An antibody Fv against a bacterial RNA 2',3'-cyclic phosphodiesterase

Target, RNA 2',3'-cyclic phosphodiesterase: MRPTRSIQMRVFVALQLPDKTRQNLSRSAETLRHFDKGGKFVPAANYHITLSFLGEVADDDLIYVQAAMDKVAHMTAPTMAVSQISVLRASDIVCAKFRYDKALTELHEALAEELESRRFTVEHRAYRPHVTLVRKYKFTLPFSEVSKSVDVFNMPFVADKMVLYASNLEGGTPVYTPLYTVTLGATNQSK

Starting heavy-chain and light-chain variable domains: VH: EVQLLESGGGLVRPGGSLRLSCAASEFDIEFESMVWVRQAPGKGLEWVSAINDDNGATYYADSVKSRFTISRDNSKNTLYLQMNSLRAEDTAVYYCARVDIVQGGFIDLWGRGTLVTVSS VL: QSVLTQPPSVSAAPGQKVAVSCSGSSSLKGNFYVSWYQQLPGTAPKLLIYDNSKRASGIPDRFSGSKSGTSATLGITGLQTGDEADYYCGTSDGKTVRWVFGGGTRLTVL

The predicted pose of the binder on its target:
Amino acid sequence: MRPTRSIQMRVFVALQLPDKTRQNLSRSAETLRHFDKGGKFVPAANYHITLSFLGEVADDDLIYVQAAMDKVAHMTAPTMAVSQISVLRASDIVCAKFRYDKALTELHEALAEELESRRFTVEHRAYRPHVTLVRKYKFTLPFSEVSKSVDVFNMPFVADKMVLYASNLEGGTPVYTPLYTVTLGATNQSK
Amino acid sequence: EVQLLESGGGLVRPGGSLRLSCAASEFDIEFESMVWVRQAPGKGLEWVSAINDDNGATYYADSVKSRFTISRDNSKNTLYLQMNSLRAEDTAVYYCARVDIVQGGFIDLWGRGTLVTVSS
Amino acid sequence: QSVLTQPPSVSAAPGQKVAVSCSGSSSLKGNFYVSWYQQLPGTAPKLLIYDNSKRASGIPDRFSGSKSGTSATLGITGLQTGDEADYYCGTSDGKTVRWVFGGGTRLTVL
């Protein structure tokens, strides 16, 4: 194939949030800041719902990721709704969790199969979508008390943009650059 | 503090019924995957039942299927195990437990257990 | 139908090291994410290791986990008499919250 495969990019495939959803999550995060004692708050511009993390991928191999994304682009865009603001207890992460959506589960599985058929390594554990709000959280109160003050904005939204992102650190902060975007199939509403 | 507390165990005759309760503190049981795990005297851990965090589906070990029912009452933040048609082999300490499914599926919180004895 | 097999017992002297094995069937291939639990006499189980090799909060680094295929190992170094307990491996089926536990391994510290 190409002789320049030594160039690597750290990449992942994710669903993009609509602006209103990002704003609502940012309002929830502002309540969390009231209790903050040194957590690492994710910038609202970086909020996303990961579908597949690929790690380091050679630049010349990105076309195969794009091909996998194209293969599943016809699938129904999921309808998402936040279920709670909670913690990933083993990771010290505060995140927004979502209600179950069959279309999202099927999309995640189909994308994983297409990536694996193109020789990427993918995880096969149970998929639970979330948006990371705070890493290494540290609050003035236990989270069980903090969570009582956090508003949850659970208005449904359609997530129809699937994006391949490159992840780079700029001054110690992740910057996500969209490399490729597909629009998923319309939520099927009848005929 | 974050904890689980089981109650409702006791002595019951074969063919009888009991309902176990598991009260959750400092987290919202509605949004968690929960399991019941039992341990017969001198024996290992045996999974009994689960309720899934994402779709609320329930699952049962073959040994208890059709006789036991897992449920929850979100207004009381409490998980239940209704046990019917009890048999001597159901004698065990019953643990309520919480599963962290997002990070790969493991039990991160155990209750203290409640003893169920099925004997004539 | 998945079964996790553990040796019934292991033993070693204080200060030594020991390994506890956990073998799954080939039907767990791809979904074999093991957690390990310690049960001290008369107590409820406690999480030691999750996701094959990650230590739970507060667990000393002399406890370690590893996995190869459908086989997993709990390693304990610097054995202490307080480590005498039953040790269980467990896994979920990867799509539901159904659970499988190994039969347990009794560790004796001699």

The site on the target includes a loop running from E123 to H130, a short helical stretch at R89, A90 and S91 with the strand residue L88 beside it, and, further out, S83, Q84, D92, K97, Y100 and S144. It mixes basic side chains with small polar and nonpolar patches. Numbering is sequential along each chain and follows no antibody scheme. All structures and changes in binding described here are computed, and none is measured. Each variant is made from the best design so far and compared with it.

Heavy-chain G104E puts an acid in CDR-H3, where the glycine only grazes target R125. The replacement is predicted to be severely damaging. The model finds no reliable pose, despite the nearby positive charge. The loop may need the small size or backbone freedom of glycine.

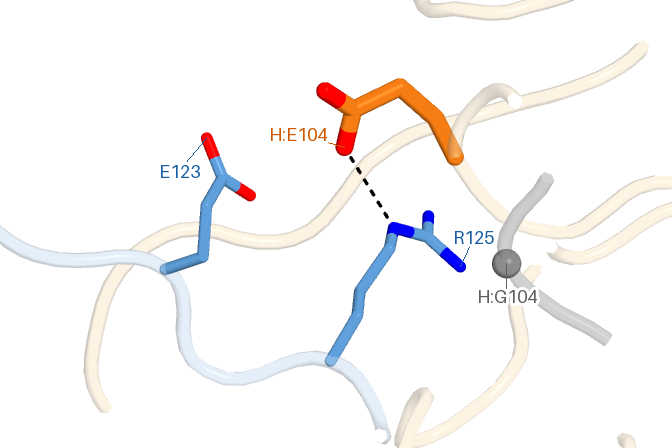
Heavy-chain G104E near target E123 and R125, with the old side chain gray, the new one orange and target residues blue. Each close-up shows one of several predicted models, with close polar atoms joined by dashes; the description keeps to bonds found in a majority of the models.

Heavy-chain D108R is combined with light-chain G30Q/Y33D. D108, in CDR-H3, forms a salt bridge with target R89. In CDR-L1, G30 has no steady contact, while Y33 hydrogen-bonds to target E123 and lies against R125. This variant is a far poorer predicted binder, and its placement is uncertain. Charge repulsion is plausible at both R89 and E123, but the replacements cannot be judged separately here.

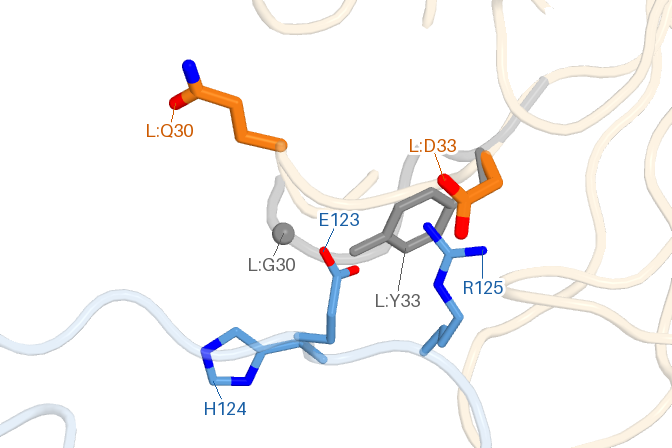
Light-chain G30Q/Y33D laid onto the earlier pose, with target E123, H124 and R125.

Heavy-chain Q103W replaces a CDR-H3 glutamine that hydrogen-bonds to target S91. By the model, the variant is much less likely to bind. No dependable pose emerges, perhaps because the rigid indole cannot fit where the flexible amide reaches the serine.

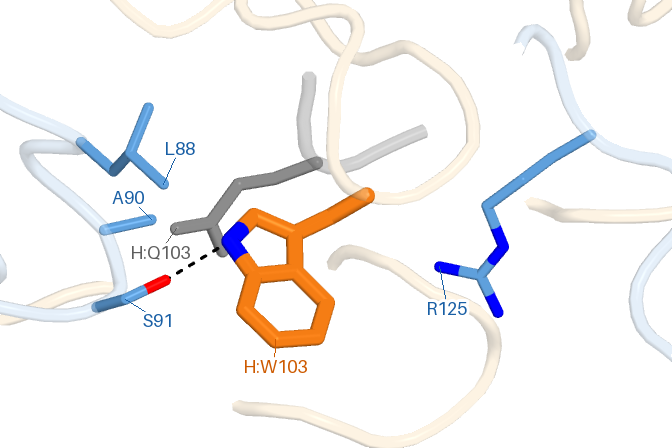
Heavy-chain Q103W among target L88, A90, S91 and R125.

Light-chain G30M adds a side chain at a CDR-L1 position with no lasting target contact. It scores below the best design so far. The methionine finds no partner either, so contacts do not explain the loss; an effect on loop shape is possible.

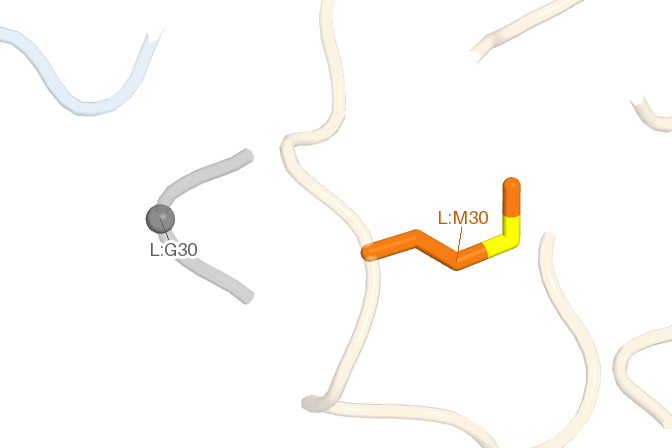
Light-chain G30M, with the old binder laid onto the new pose and no target residue close enough to draw.

Heavy-chain I101Q/Q103S/D108T alters CDR-H3 where I101 rests on target A126 and R128, Q103 bonds to S91 and D108 pairs with R89. The set is predicted to impair binding greatly and leaves no trustworthy pose. Nonpolar packing, reach and charge all change together, so the cause is unresolved.

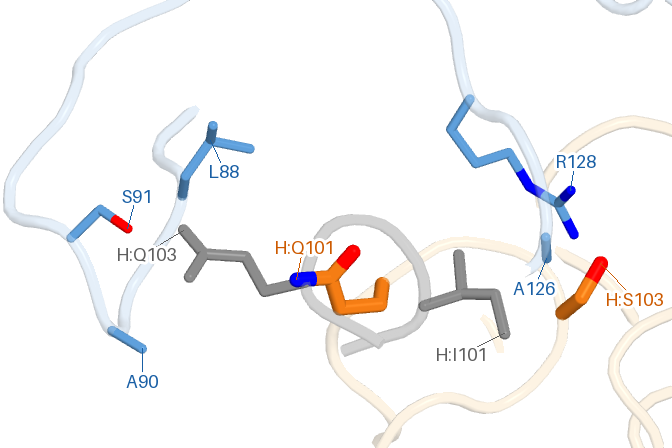
Heavy-chain I101Q/Q103S laid onto the earlier pose, with target L88, S91, A126 and R128.

Heavy-chain G104S puts a small polar residue in place of the glycine at the edge of target R125. The result is a poorer predicted binder. Serine also just brushes R125. Elsewhere, heavy-chain E32 switches from target R89 to K97, R98 and D108 lose R89, and V102 and F106 gain packing on target H130 and A90. Since serine costs less than glutamate but still costs, the position probably favors glycine's size or flexibility.

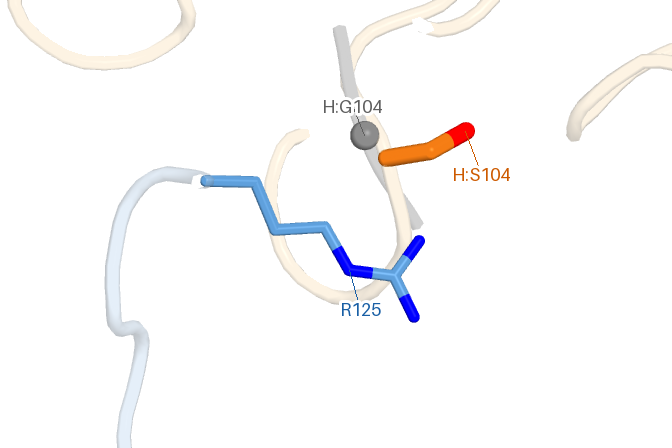
Heavy-chain G104S beside target R125.

Heavy-chain D100Q exchanges a CDR-H3 aspartate, salt-bridged to target R89, for a longer neutral amide. The variant scores far below the best design so far and cannot be placed with confidence. Charge and length both change, and this result alone does not say which matters.

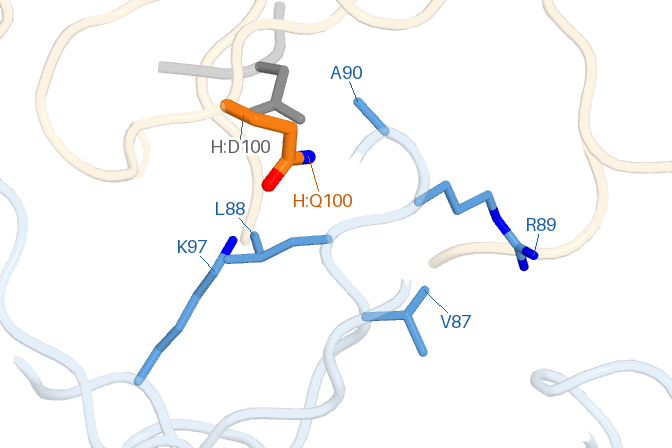
Heavy-chain D100Q with target L88, R89, A90 and K97.

Light-chain Y50Q changes a framework tyrosine, just before CDR-L2, that lies against target A90. It is predicted to be damaging, and the pose becomes uncertain. A flat ring probably covers the small nonpolar alanine better than a flexible polar chain does.

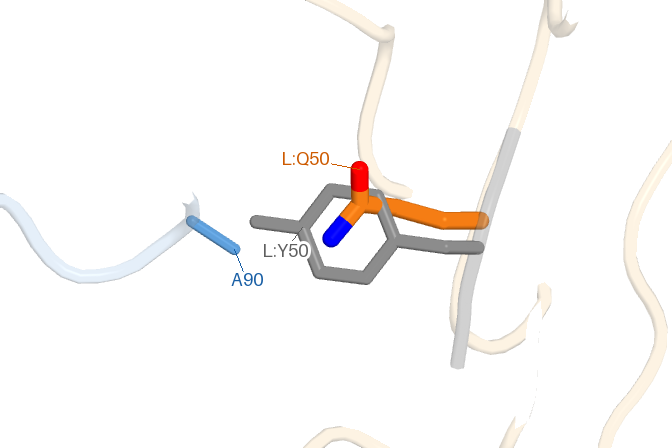
Light-chain Y50Q beside target A90.

Light-chain Y33D, now alone, removes the tyrosine that bonds to target E123 and packs along R125. The model makes binding much less likely and gives no firm pose. Aspartate probably loses the ring's packing while bringing negative charge near E123. This replacement would suffice to explain the earlier combination containing it, though that does not clear the other replacements there.

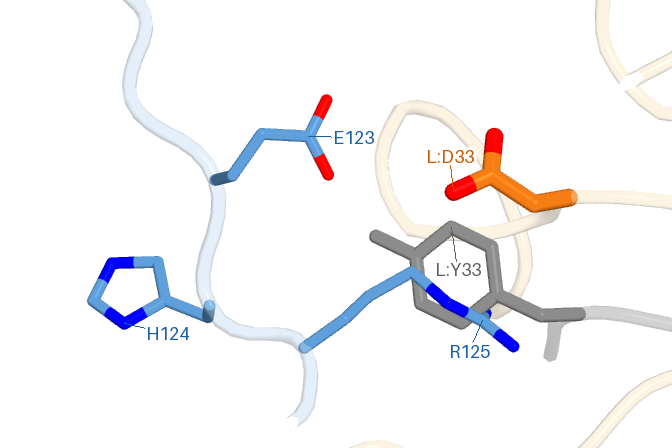
Light-chain Y33D with target E123, H124 and R125.

Heavy-chain D54E/D108P comes with light-chain G30T. D54, in CDR-H2, packs against target Y100 and R128 and forms a salt bridge with the latter; D108 pairs with target R89, and G30 has no steady partner. Together they are predicted to be very damaging, with no reliable pose. A longer acid could fit R128 poorly, or proline could distort the base of CDR-H3, but neither effect is isolated.

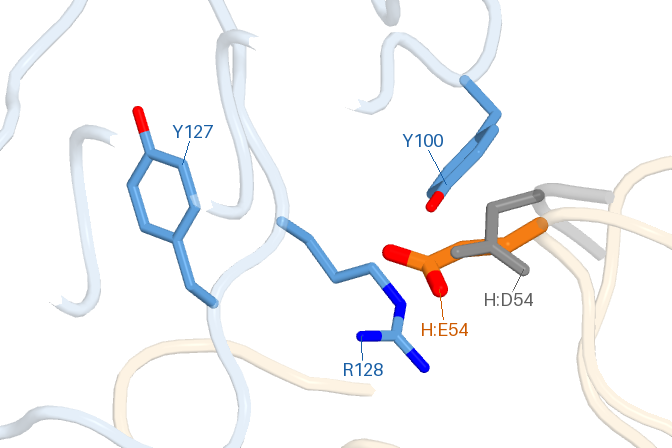
Heavy-chain D54E with target Y100, Y127 and R128.

Heavy-chain D54E/Q103H/D108E lengthens the acids that pair with target R128 and R89, and replaces the glutamine bonded to S91. Predicted binding is much poorer, and the model does not settle on a pose. Keeping the charges is not enough in this combination, although the histidine could equally be responsible.

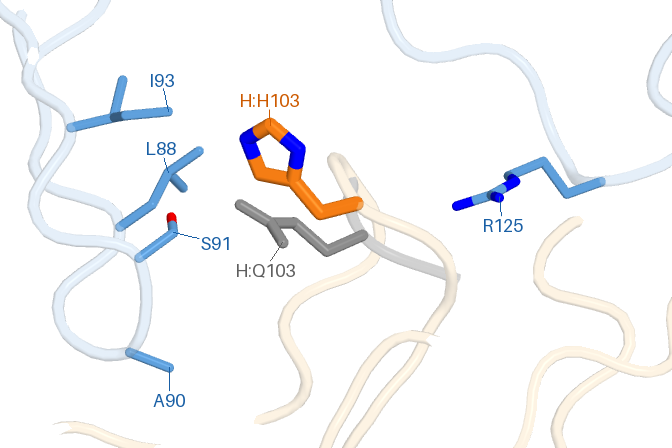
Heavy-chain Q103H among target L88, A90, S91, I93 and R125.

Heavy-chain D100N swaps the aspartate paired with target R89 for an amide of nearly the same shape. It is predicted to be tolerated, with no clear gain, and is not carried forward. Asparagine loses the salt bridge and only skims target L88. Heavy-chain E32 moves from target R89 to K97, V102 and F106 pick up H130 and A90, and N55 leaves target Y100. The charge thus looks dispensable, which points to length as the trouble with glutamine.

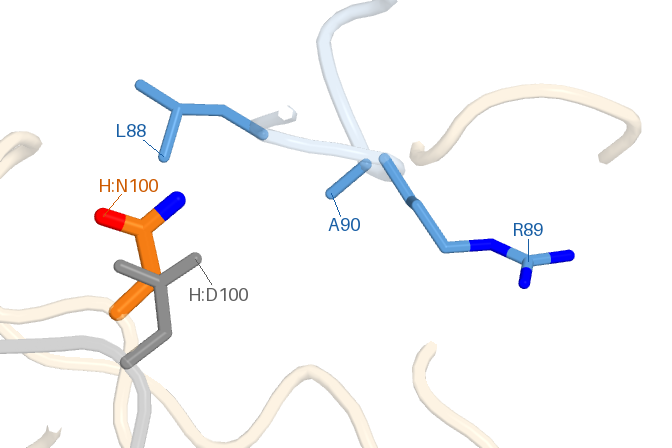
Heavy-chain D100N with target L88, R89 and A90.

Heavy-chain D100A trims the same partner of target R89 to a methyl group. This is predicted to impair binding severely, and no convincing pose remains. With asparagine accepted and both glutamine and alanine disfavored, the position seems to need a short polar group, perhaps to support the shape of CDR-H3.

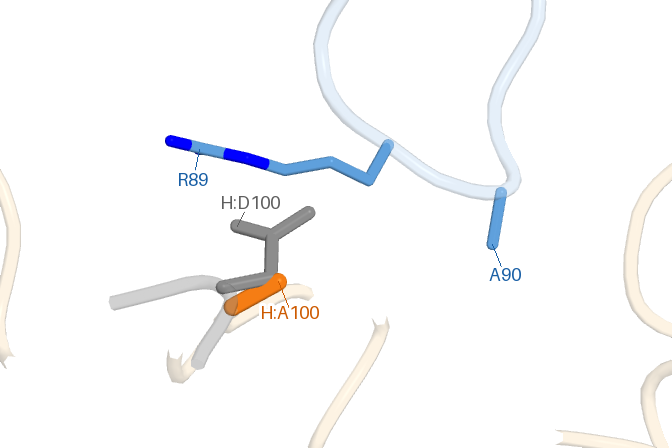
Heavy-chain D100A beside target R89 and A90.

Heavy-chain E26V is joined by light-chain N31D/G94F. E26, in CDR-H1, packs on and hydrogen-bonds to target S144, close to the like charge of E145. N31, in CDR-L1, grazes target H124, and G94, in CDR-L3, makes a backbone hydrogen bond with target A126. The variant is far less likely to bind, by the model, and its pose is undetermined. Any relief of repulsion is apparently outweighed, possibly by the lost S144 bond or by crowding near A126.

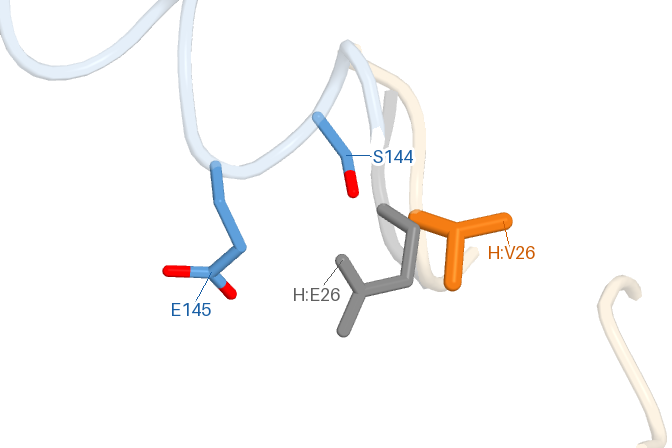
Heavy-chain E26V laid onto the earlier pose, with target S144 and E145.

Heavy-chain Q103I puts a branched nonpolar residue in place of the hydrogen-bond partner of target S91. It scores below the best design so far. Isoleucine packs against target L88 and makes a backbone hydrogen bond to R125, but the S91 bond is gone. Heavy-chain V102 and F106 gain packing, while E32 and R98 lose target R89. As with tryptophan, a more hydrophobic residue seems a poor substitute for glutamine's polar reach.

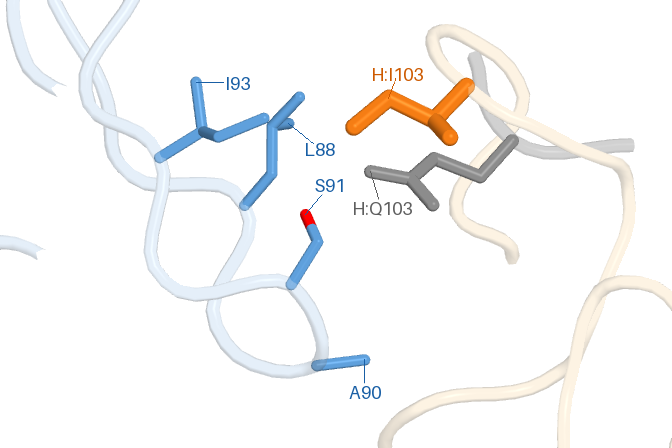
Heavy-chain Q103I among target L88, A90, S91 and I93.

Light-chain A56P changes a CDR-L2 alanine that has no steady contact with the target. The replacement is predicted to be advantageous, and the variant becomes the best design so far. Proline packs against target A90 and may also stiffen its own loop. Heavy-chain E32 trades target R89 for K97, R98 leaves R89, and V102 and F106 gain H130 and A90. Those shifts also appear with heavy-chain G104S, so the proline itself is the likelier source of the gain.

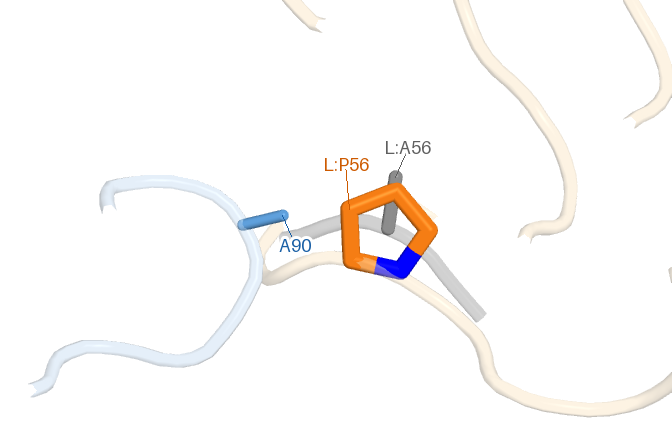
Light-chain A56P beside target A90, with the old binder laid onto the new pose.

Heavy-chain I29V/N52Y/A57K is added to the design carrying that proline. I29 in CDR-H1 and A57 in CDR-H2 have no steady contacts. N52, in CDR-H2, hydrogen-bonds to target R128 in the starting design but by now only brushes it. The combination is predicted to improve binding greatly and is kept. Tyrosine also just brushes R128, valine and lysine find no partner, and heavy-chain E32 gains a hydrogen bond to target Q84. These contacts hardly explain so large a change. Better positioning of the loops is possible, and no single replacement can be credited.

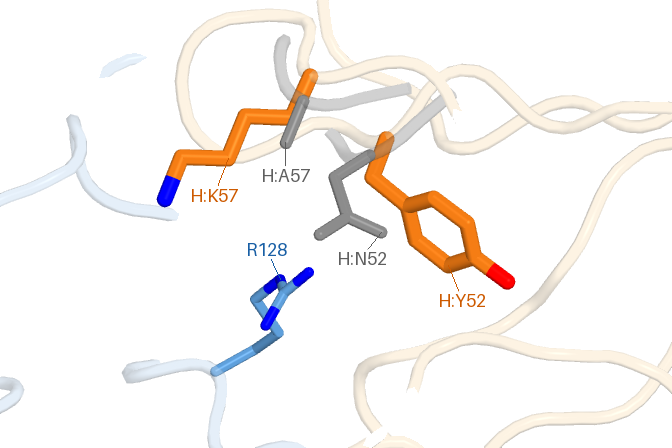
Heavy-chain N52Y/A57K with target R128.

The best design overall carries heavy-chain I29V/N52Y/A57K and light-chain A56P. It is a far better predicted binder than the start, and its interface is modelled with confidence.

Final sequences: VH: EVQLLESGGGLVRPGGSLRLSCAASEFDVEFESMVWVRQAPGKGLEWVSAIYDDNGKTYYADSVKSRFTISRDNSKNTLYLQMNSLRAEDTAVYYCARVDIVQGGFIDLWGRGTLVTVSS VL: QSVLTQPPSVSAAPGQKVAVSCSGSSSLKGNFYVSWYQQLPGTAPKLLIYDNSKRPSGIPDRFSGSKSGTSATLGITGLQTGDEADYYCGTSDGKTVRWVFGGGTRLTVL

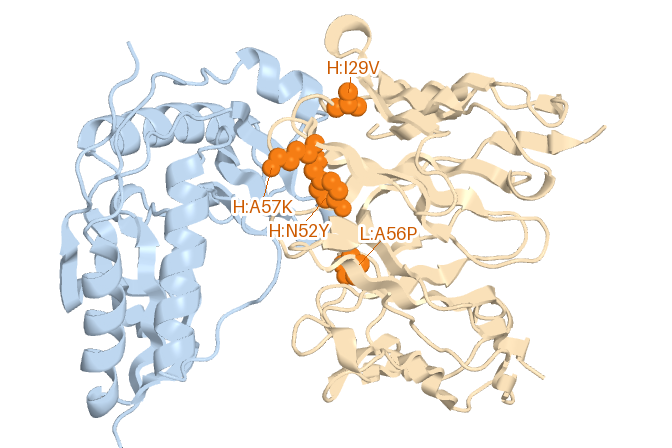
The final complex, with the target pale blue, the binder pale orange and side chains that differ from the start as orange spheres.

The predictions favor a binder that meets the target's loop arginines with both acids and packing. Heavy-chain D53 and D54 pair with target R128, while nonpolar I101 and V102 lie against it and extend to A126, L88 and H130. Target R125 takes an acid from light-chain D51 and an aromatic ring from light-chain Y33.

Target A90 favors a nonpolar cover, supplied by light-chain Y50 and P56 and heavy-chain F106. Its surroundings suit polar partners: heavy-chain Q103 bonds to target S91, and light-chain S57 bonds to the A90 backbone and to D92. Further out, heavy-chain F31 rests on target S83 and Q84, E32 engages Q84 and K97, D54 and N55 pack on Y100, and E26 touches S144. The starting salt bridges to target R89 are absent from the final interface and appear not to be essential.

Within the binder, the predictions favor glycine at heavy-chain 104 and light-chain 30, aspartate or asparagine at heavy-chain 100, and keeping heavy-chain V29, Y52 and K57 as a set. They argue against hydrophobic replacements of heavy-chain Q103, against trading the light-chain tyrosines at 33 and 50 for smaller polar residues, and against adding an acid merely because a target arginine is near.